# Interface changes in a minibinder against RsfS

The target was the ribosomal silencing factor RsfS from Candidatus Stercoripulliclostridium.

Target sequence: MEALALTELIYKVLDDKQGGDIEVVELGQSEIADYFVIATGKNFNHVRALAEEVEDKLAAQGVLATRREGLREGRWVVIDYDNVIVHIFSADTREFYCLEKLWKSRNTKSASDSKSE

Starting binder sequence: DDEDEELLRLADELAEAVREAYRAGRLREVMREYIYRAATSDEEEGAVMALTVFSYISLVRRGDIDDYKDNVRDMLEDWLANR

In silico complex, binder last:
Amino acid sequence: MEALALTELIYKVLDDKQGGDIEVVELGQSEIADYFVIATGKNFNHVRALAEEVEDKLAAQGVLATRREGLREGRWVVIDYDNVIVHIFSADTREFYCLEKLWKSRNTKSASDSKSE
Amino acid sequence: DDEDEELLRLADELAEAVREAYRAGRLREVMREYIYRAATSDEEEGAVMALTVFSYISLVRRGDIDDYKDNVRDMLEDWLANR
Repeated sequence: MEALALTELIYKVLDDKQGGDIEVVELGQSEIADYFVIATGKNFNHVRALAEEVEDKLAAQGVLATRREGLREGRWVVIDYDNVIVHIFSADTREFYCLEKLWKSRNTKSASDSKSE
Repeated sequence: DDEDEELLRLADELAEAVREAYRAGRLREVMREYIYRAATSDEEEGAVMALTVFSYISLVRRGDIDDYKDNVRDMLEDWLANR
């Protein structure tokens, strides 16, 4: 599956499962990946549920993760689909790391513009 | 404060490893390992690793790897001052 199409599928799965502050970061010509998809779970149970739903829905499309980390802790789950890497943070962890500063420093607006409420 | 200095040393080491990996054509391997480690690290190490990984994205967009290490350190110093 194409990286952009995969990204869009992941976004929809996360949104349908009520993931918060979902953000797609295009990595350009970086060698790391084509996209990061970043989302927030309300708590560690929701983080785990979001991660499992992404894997379940993508597996139904024949797409399997190369690697998954952090599921047990439920603070920062990484699901690696080669050209797309999914990051699911608990709300506390996302705030603690001040993540919007790291990739939005010039524009000052965060993906939380999509207000989860 | 000793813990802050240890985190700054870690950031310097990780940022230098990223620069070396970039120059050697091994960035994909190194950055993915940092992401995987970050997901299972404690909160303070996780913050350093998040800064290392995500600040690289900002620099790649600007195309300036030579400033990367100093930028990571500056961001960590700011994070430590405001946490």

All structures and shifts in binding were predicted by computation, and none was checked by measurement.

## A38R/Y56K

A38R/Y56K was predicted to bind worse than the starting design, which remained the template. In binder helix 2, R38 kept the alanine's contact with target W76 and added a hydrogen bond to its backbone. In helix 3, Y56 had rested against target I32, whereas K56 hardly reached it. Lysine is a poor partner for an aliphatic side chain, which may have outweighed the new bond, although neither change was tested alone.

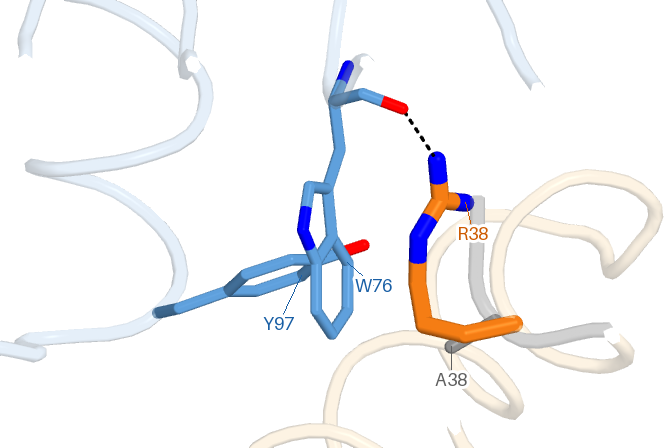
A38R beside target W76 and Y97, with the old side chain in gray, the new one in orange and target residues in blue. Each close-up shows one of several predicted models, with close polar atoms joined by dashes; the discussion ignores those that don't recur across predictions.

## G25Q/R28W

Predicted affinity fell steeply with G25Q/R28W. Binder G25, in a loop, had only grazed target E31, but R28 in helix 2 had donated hydrogen bonds to the backbone of target E31, I32 and D82. The variant could not be placed reliably on the target. Tryptophan cannot reproduce that network, a plausible cause, though replacing the glycine may also have strained the loop.

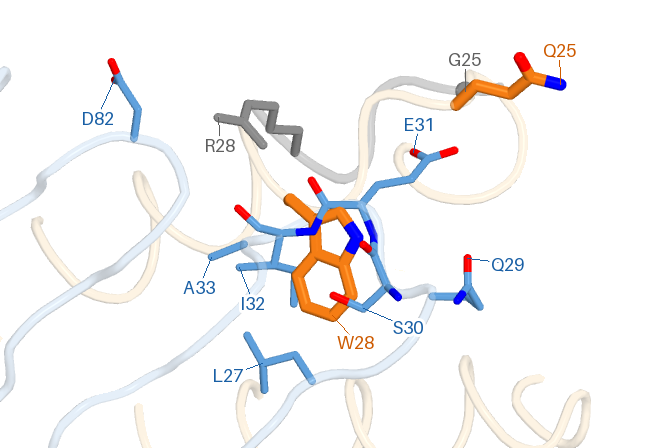
R28W and G25Q near target E31, I32 and D82, with the variant laid onto the template's pose.

## E43P/F54M

E43P/F54M scored about level with the template and was not adopted. In binder helix 3, P43 preserved the contact with target F96. F54 had filled a largely hydrophobic pocket formed by target F36, W76, H87, F89, L99, L102 and W103, of which M54 reached only F36 and W103. New contacts elsewhere, including a salt bridge from binder R32 to target D82, may have compensated.

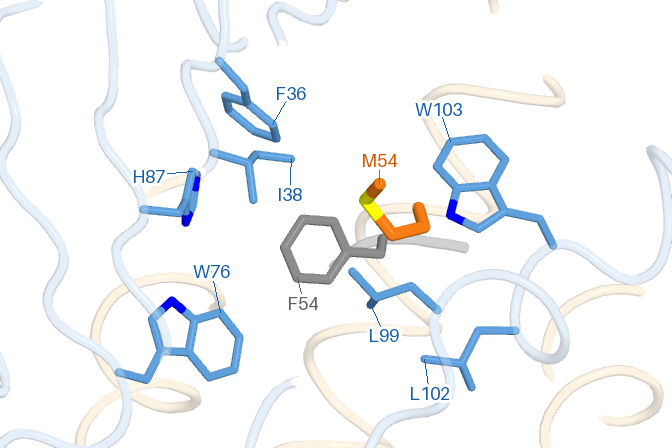
F54M among target F36, W76, H87, L99, L102 and W103.

## R32K/R61A

The R32K/R61A pair was predicted to be tolerated, without a gain, and the template was kept. In binder helix 2, K32 retained the salt bridge to target D80 and added another to D82, while giving up the hydrogen bond to the target I32 backbone. In helix 3, A61 lost the arginine's bond to the target E26 backbone. This suggested that lysine could supply the charge at position 32 and that the R61 bond was dispensable in this setting.

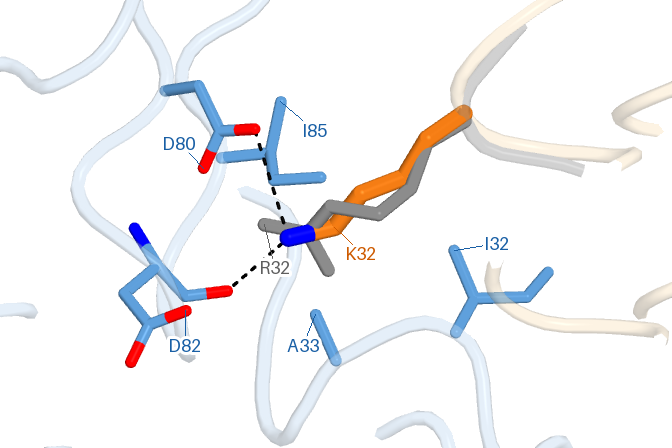
R32K next to target I32, D80, D82 and I85.

## T52I/Y56L

T52I/Y56L was predicted to stabilize the complex and became the new template. Both changes lay in binder helix 3. Position 52 had no lasting contact with the target before or after, and L56 sat against target I32 as the tyrosine had. Nearby, binder F54 gained contact with target I38, and binder I57 with target V25. Leucine may have fitted I32 more neatly, or isoleucine may have improved the binder's internal packing; the two contributions were not separated.

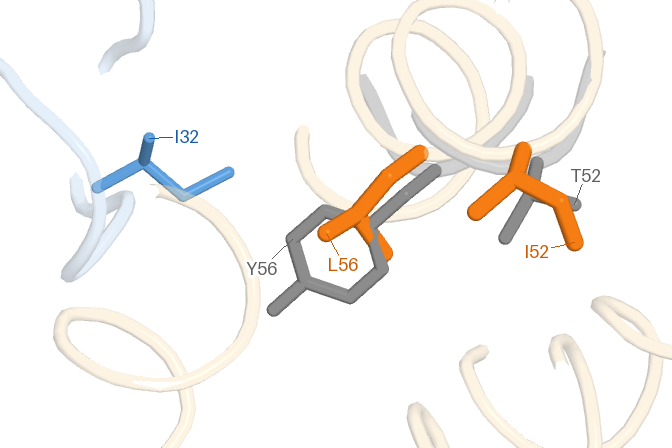
Y56L and T52I with target I32.

## A39Q/E43N

A39Q/E43N scored far below the new template. Binder A39, in helix 2, had nestled against target E69 and V78. Q39 kept E69 but exchanged V78 for target W76, with a hydrogen bond to its backbone. Binder N43 lost contact with target F96, and binder Y36 and F54 ceased to pack against target D80 and I38, respectively. These scattered losses suggested that the larger side chain at position 39 disturbed how the helices were seated.

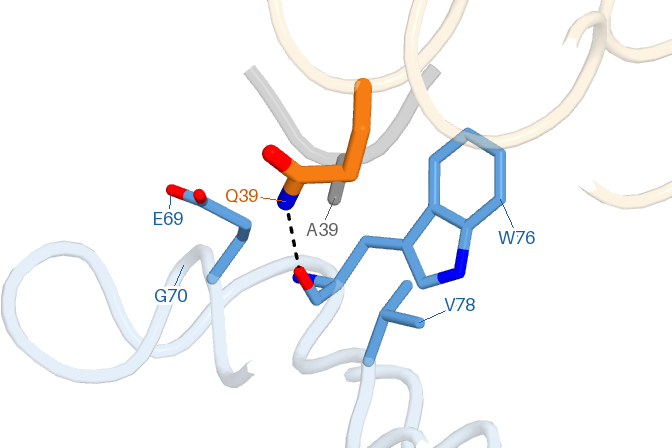
A39Q beside target E69, G70, W76 and V78.

## E43S/L51D

E43S/L51D was predicted to destabilize the complex. In binder helix 3, E43 had lain against target F96 and L51 against target L102, and neither replacement held a steady contact. Serine was probably too short to reach the ring, while aspartate put a charge where nonpolar side chains had met. Either could account for the decline.

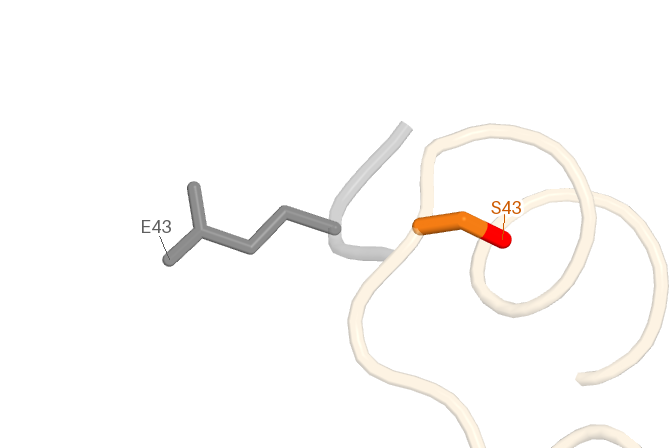
E43S with the old binder laid onto the new pose and no target residue near enough to draw.

## A39M/D42L

A large drop in predicted affinity followed A39M/D42L. Binder M39 kept the contacts with target E69 and V78 and extended to W76. The binder loop residue D42 had skimmed target R75 and Y97, whereas L42 made no persistent contact. The contacts alone did not explain so large an effect. Crowding at position 39 and removal of a negative charge near target R75 were both possible causes.

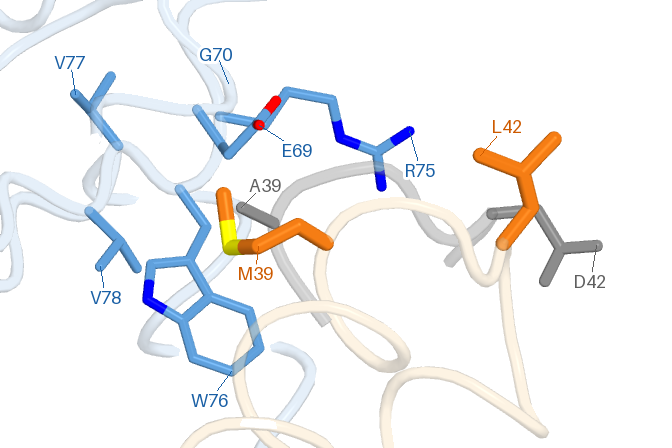
A39M and D42L near target E69, R75, W76 and V78.

## I57R/R62E

Predicted affinity was essentially unchanged by I57R/R62E, which was not carried forward. In binder helix 3, R57 still leaned on target V25, presumably through the aliphatic part of its side chain. E62 brought a complementary charge toward target R106 but made only marginal contact. Any benefit may have been cancelled in helix 4, where binder M75 parted from target L102 and binder D78 lost its salt bridge to target K101.

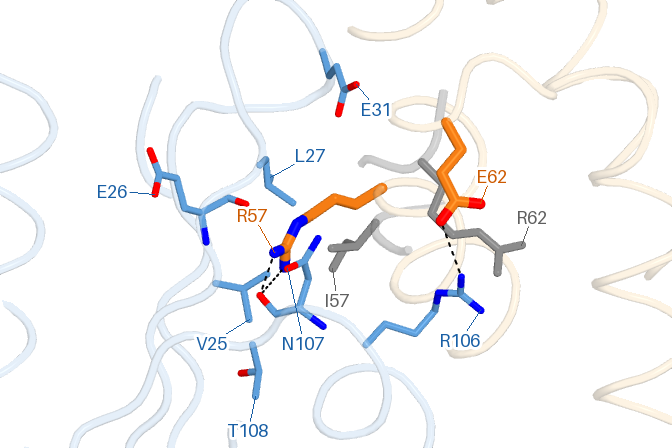
I57R and R62E with target V25, L27 and R106.

## S55I/W79Y

The S55I/W79Y variant was predicted to bind worse. Binder W79, in helix 4, had contacted target F96 and C98 and formed a hydrogen bond to the F96 backbone; Y79 maintained none of this. Position 55 in helix 3 stayed at the fringe of target L102. The likelier cause was loss of the indole, whose ring and hydrogen bond donor have a geometry that tyrosine cannot match.

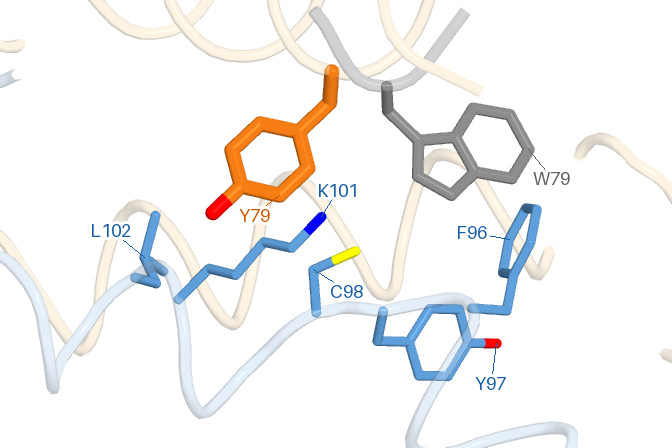
W79Y near target F96, Y97, C98 and K101.

## A38V/A39N

Together, A38V/A39N were predicted to be damaging. In binder helix 2, V38 kept its contact with target W76 and added V78. N39, however, left target V78 and only brushed E69, G70 and E73. A polar amide appeared to be a poor substitute for the alanine methyl group, and the low helix propensity of both new residues may have added to the cost.

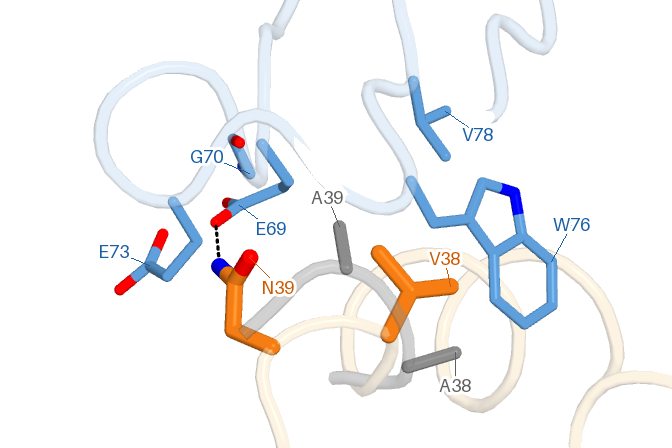
A39N and A38V beside target E69, G70, E73, W76 and V78.

## L27F/F54M

L27F/F54M was predicted to bind much worse than the template. In binder helix 2, F27 touched target I32 as the leucine had. M54 reached only target F89 and L99, giving up the phenylalanine's contacts with F36, I38, W76, H87, L102 and W103. Binder L51, V53 and L56 also lost their packing partners. An underfilled pocket probably contributed, but F54M had been tolerated alongside E43P, so the accompanying change or the different template seemed to matter too.

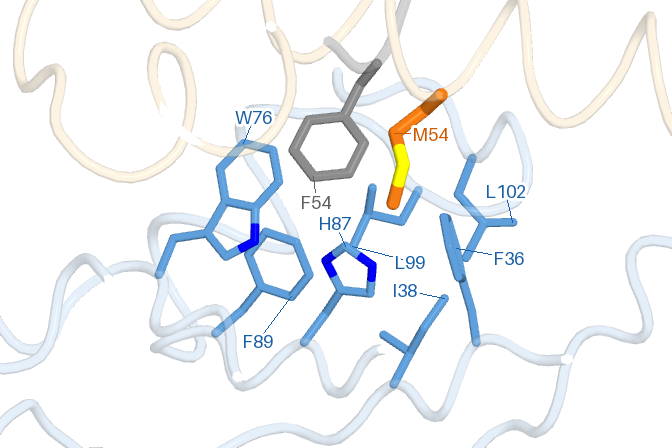
F54M among target F36, I38, W76, F89 and L99.

## A39G/F54L

A39G/F54L scored far below the template, and no dependable binding pose emerged. Glycine removed the binder methyl group that had met target E69 and V78, and may have loosened helix 2. Leucine offered less surface than F54 to the target's aromatic pocket. Without a reliable structure, neither explanation could be checked against new contacts.

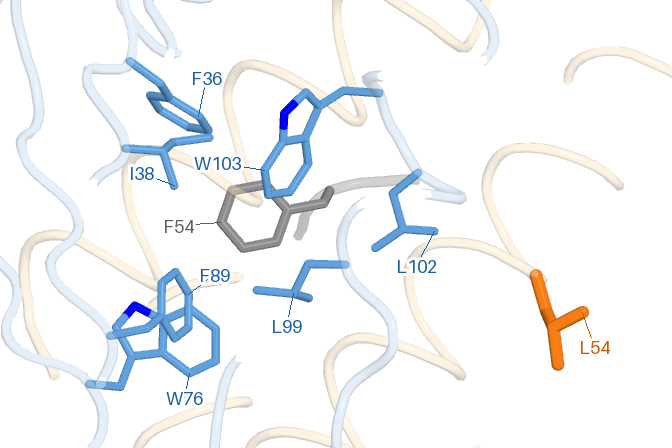
F54L near target F36, W76, F89 and W103, with the variant laid onto the template's pose.

## E43D/F54M

E43D/F54M was predicted to destabilize the complex severely. The shorter binder D43 no longer held target F96, and M54 retained only target W76, F89 and L102 in the pocket. Binder V53 also separated from target F36. Unlike the tolerated E43P/F54M, this variant gave up the F96 contact as well as pocket contacts, which may explain the difference, although the templates also differed.

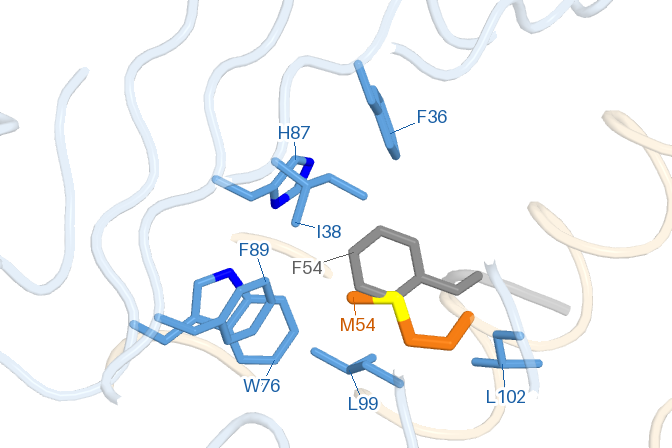
F54M with target F36, W76, H87, F89 and L102.

## V53I/V60R

Predicted affinity rose with V53I/V60R, and both changes joined T52I/Y56L in the template. In binder helix 3, I53 kept the valine's contact with target F36 and also reached W76, a natural use for an extra methyl group beside aromatic rings. V60 had packed against target S30, whereas R60 lay loosely by target L27 and G28. The added nonpolar contact was the more evident explanation, but arginine may also have helped by favoring the helix.

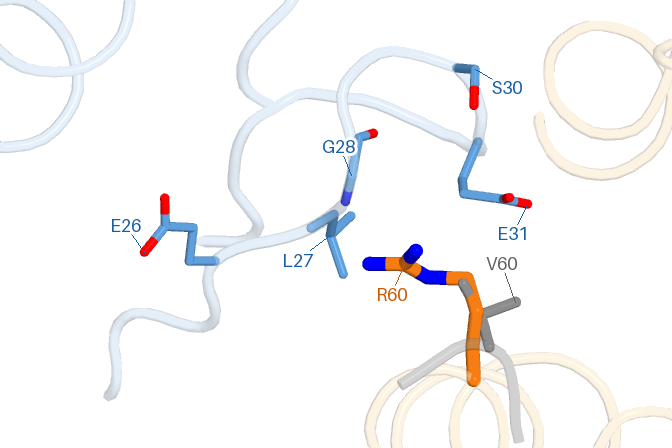
V60R beside target L27, G28 and S30.

## V48G/D74R

Relative to the updated template, V48G/D74R was predicted to be highly damaging. Neither binder position, 48 in helix 3 or 74 in helix 4, engaged the target steadily before or after. Contacts nevertheless shifted: binder I35 lost target I85, and binder I53 lost target F36. The effect was presumably indirect, perhaps because glycine weakened helix 3 or the charge reversal upset interactions within the binder.

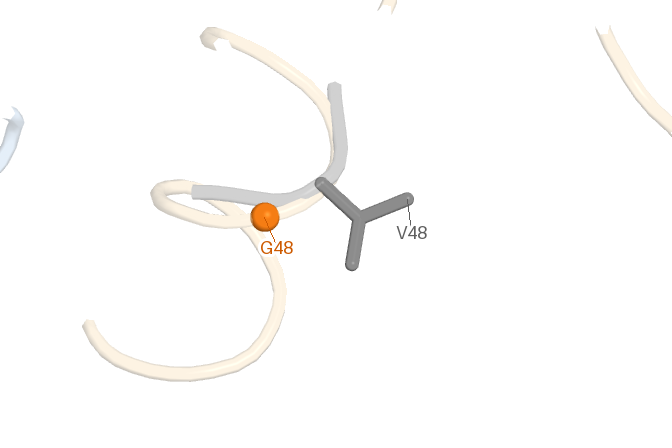
V48G, with no target residue close enough to be shown.

## L51Y/R60A

With L51Y/R60A, predicted affinity fell sharply. In binder helix 3, Y51 still met target L102, and A60 contacted target S30 in place of the arginine's loose approach to L27 and G28. In helix 2, binder I35 lost target F36 and I85. The bulky tyrosine may have displaced the binder, though a cost from removing R60 could not be excluded.

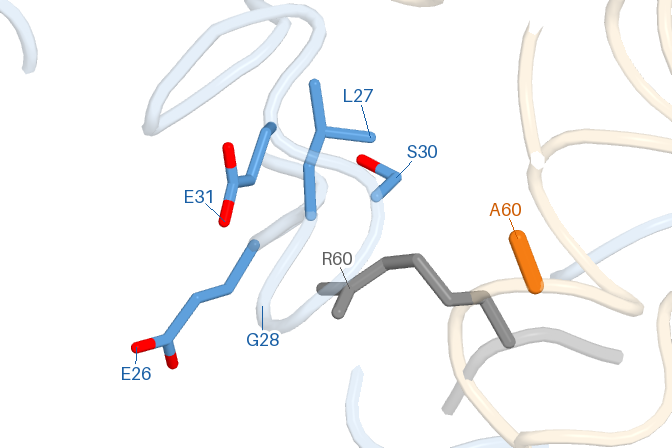
R60A near target L27, G28 and S30.

## T52I/V53I/Y56L/V60R

The best design carried T52I/V53I/Y56L/V60R. It scored far above the starting design, and its interface was modelled with confidence.

Final binder sequence: DDEDEELLRLADELAEAVREAYRAGRLREVMREYIYRAATSDEEEGAVMALIIFSLISLRRRGDIDDYKDNVRDMLEDWLANR

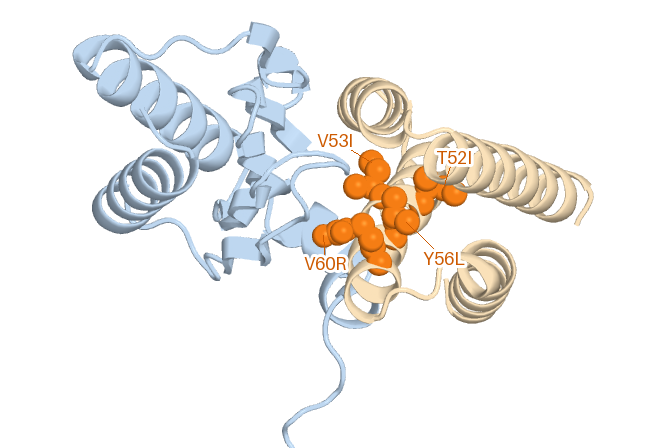
The final complex, with the target in pale blue, the binder in pale orange and side chains that differ from the start as orange spheres.

The predictions favored a nonpolar binder face centered on phenylalanine at position 54, in the pocket lined by target F36, W76, F89, L102 and W103. Aliphatic binder residues surrounded it: I35 against target F36 and V78, L51 against target L102, I53 against target F36 and W76, and M31 and L56 against target I32. Alanine was preferred at position 39, where every replacement, larger or smaller, belonged to a poorer variant.

Around this core, the favored designs had hydrogen bonds from binder R28 to the target backbone, a positive residue at 32 and tyrosine at 36 facing target D80, and both W79 and residue 43 in contact with target F96. Binder positions 57, 61 and 62 appeared more permissive.

Because changes came in pairs, individual preferences remained inferences. With that limit, the predictions argued against shrinking binder F54 or W79, replacing R28 with an aromatic residue, placing a short polar side chain at 43, charge or bulk at 51 or lysine at 56, and introducing glycine into the interface helices.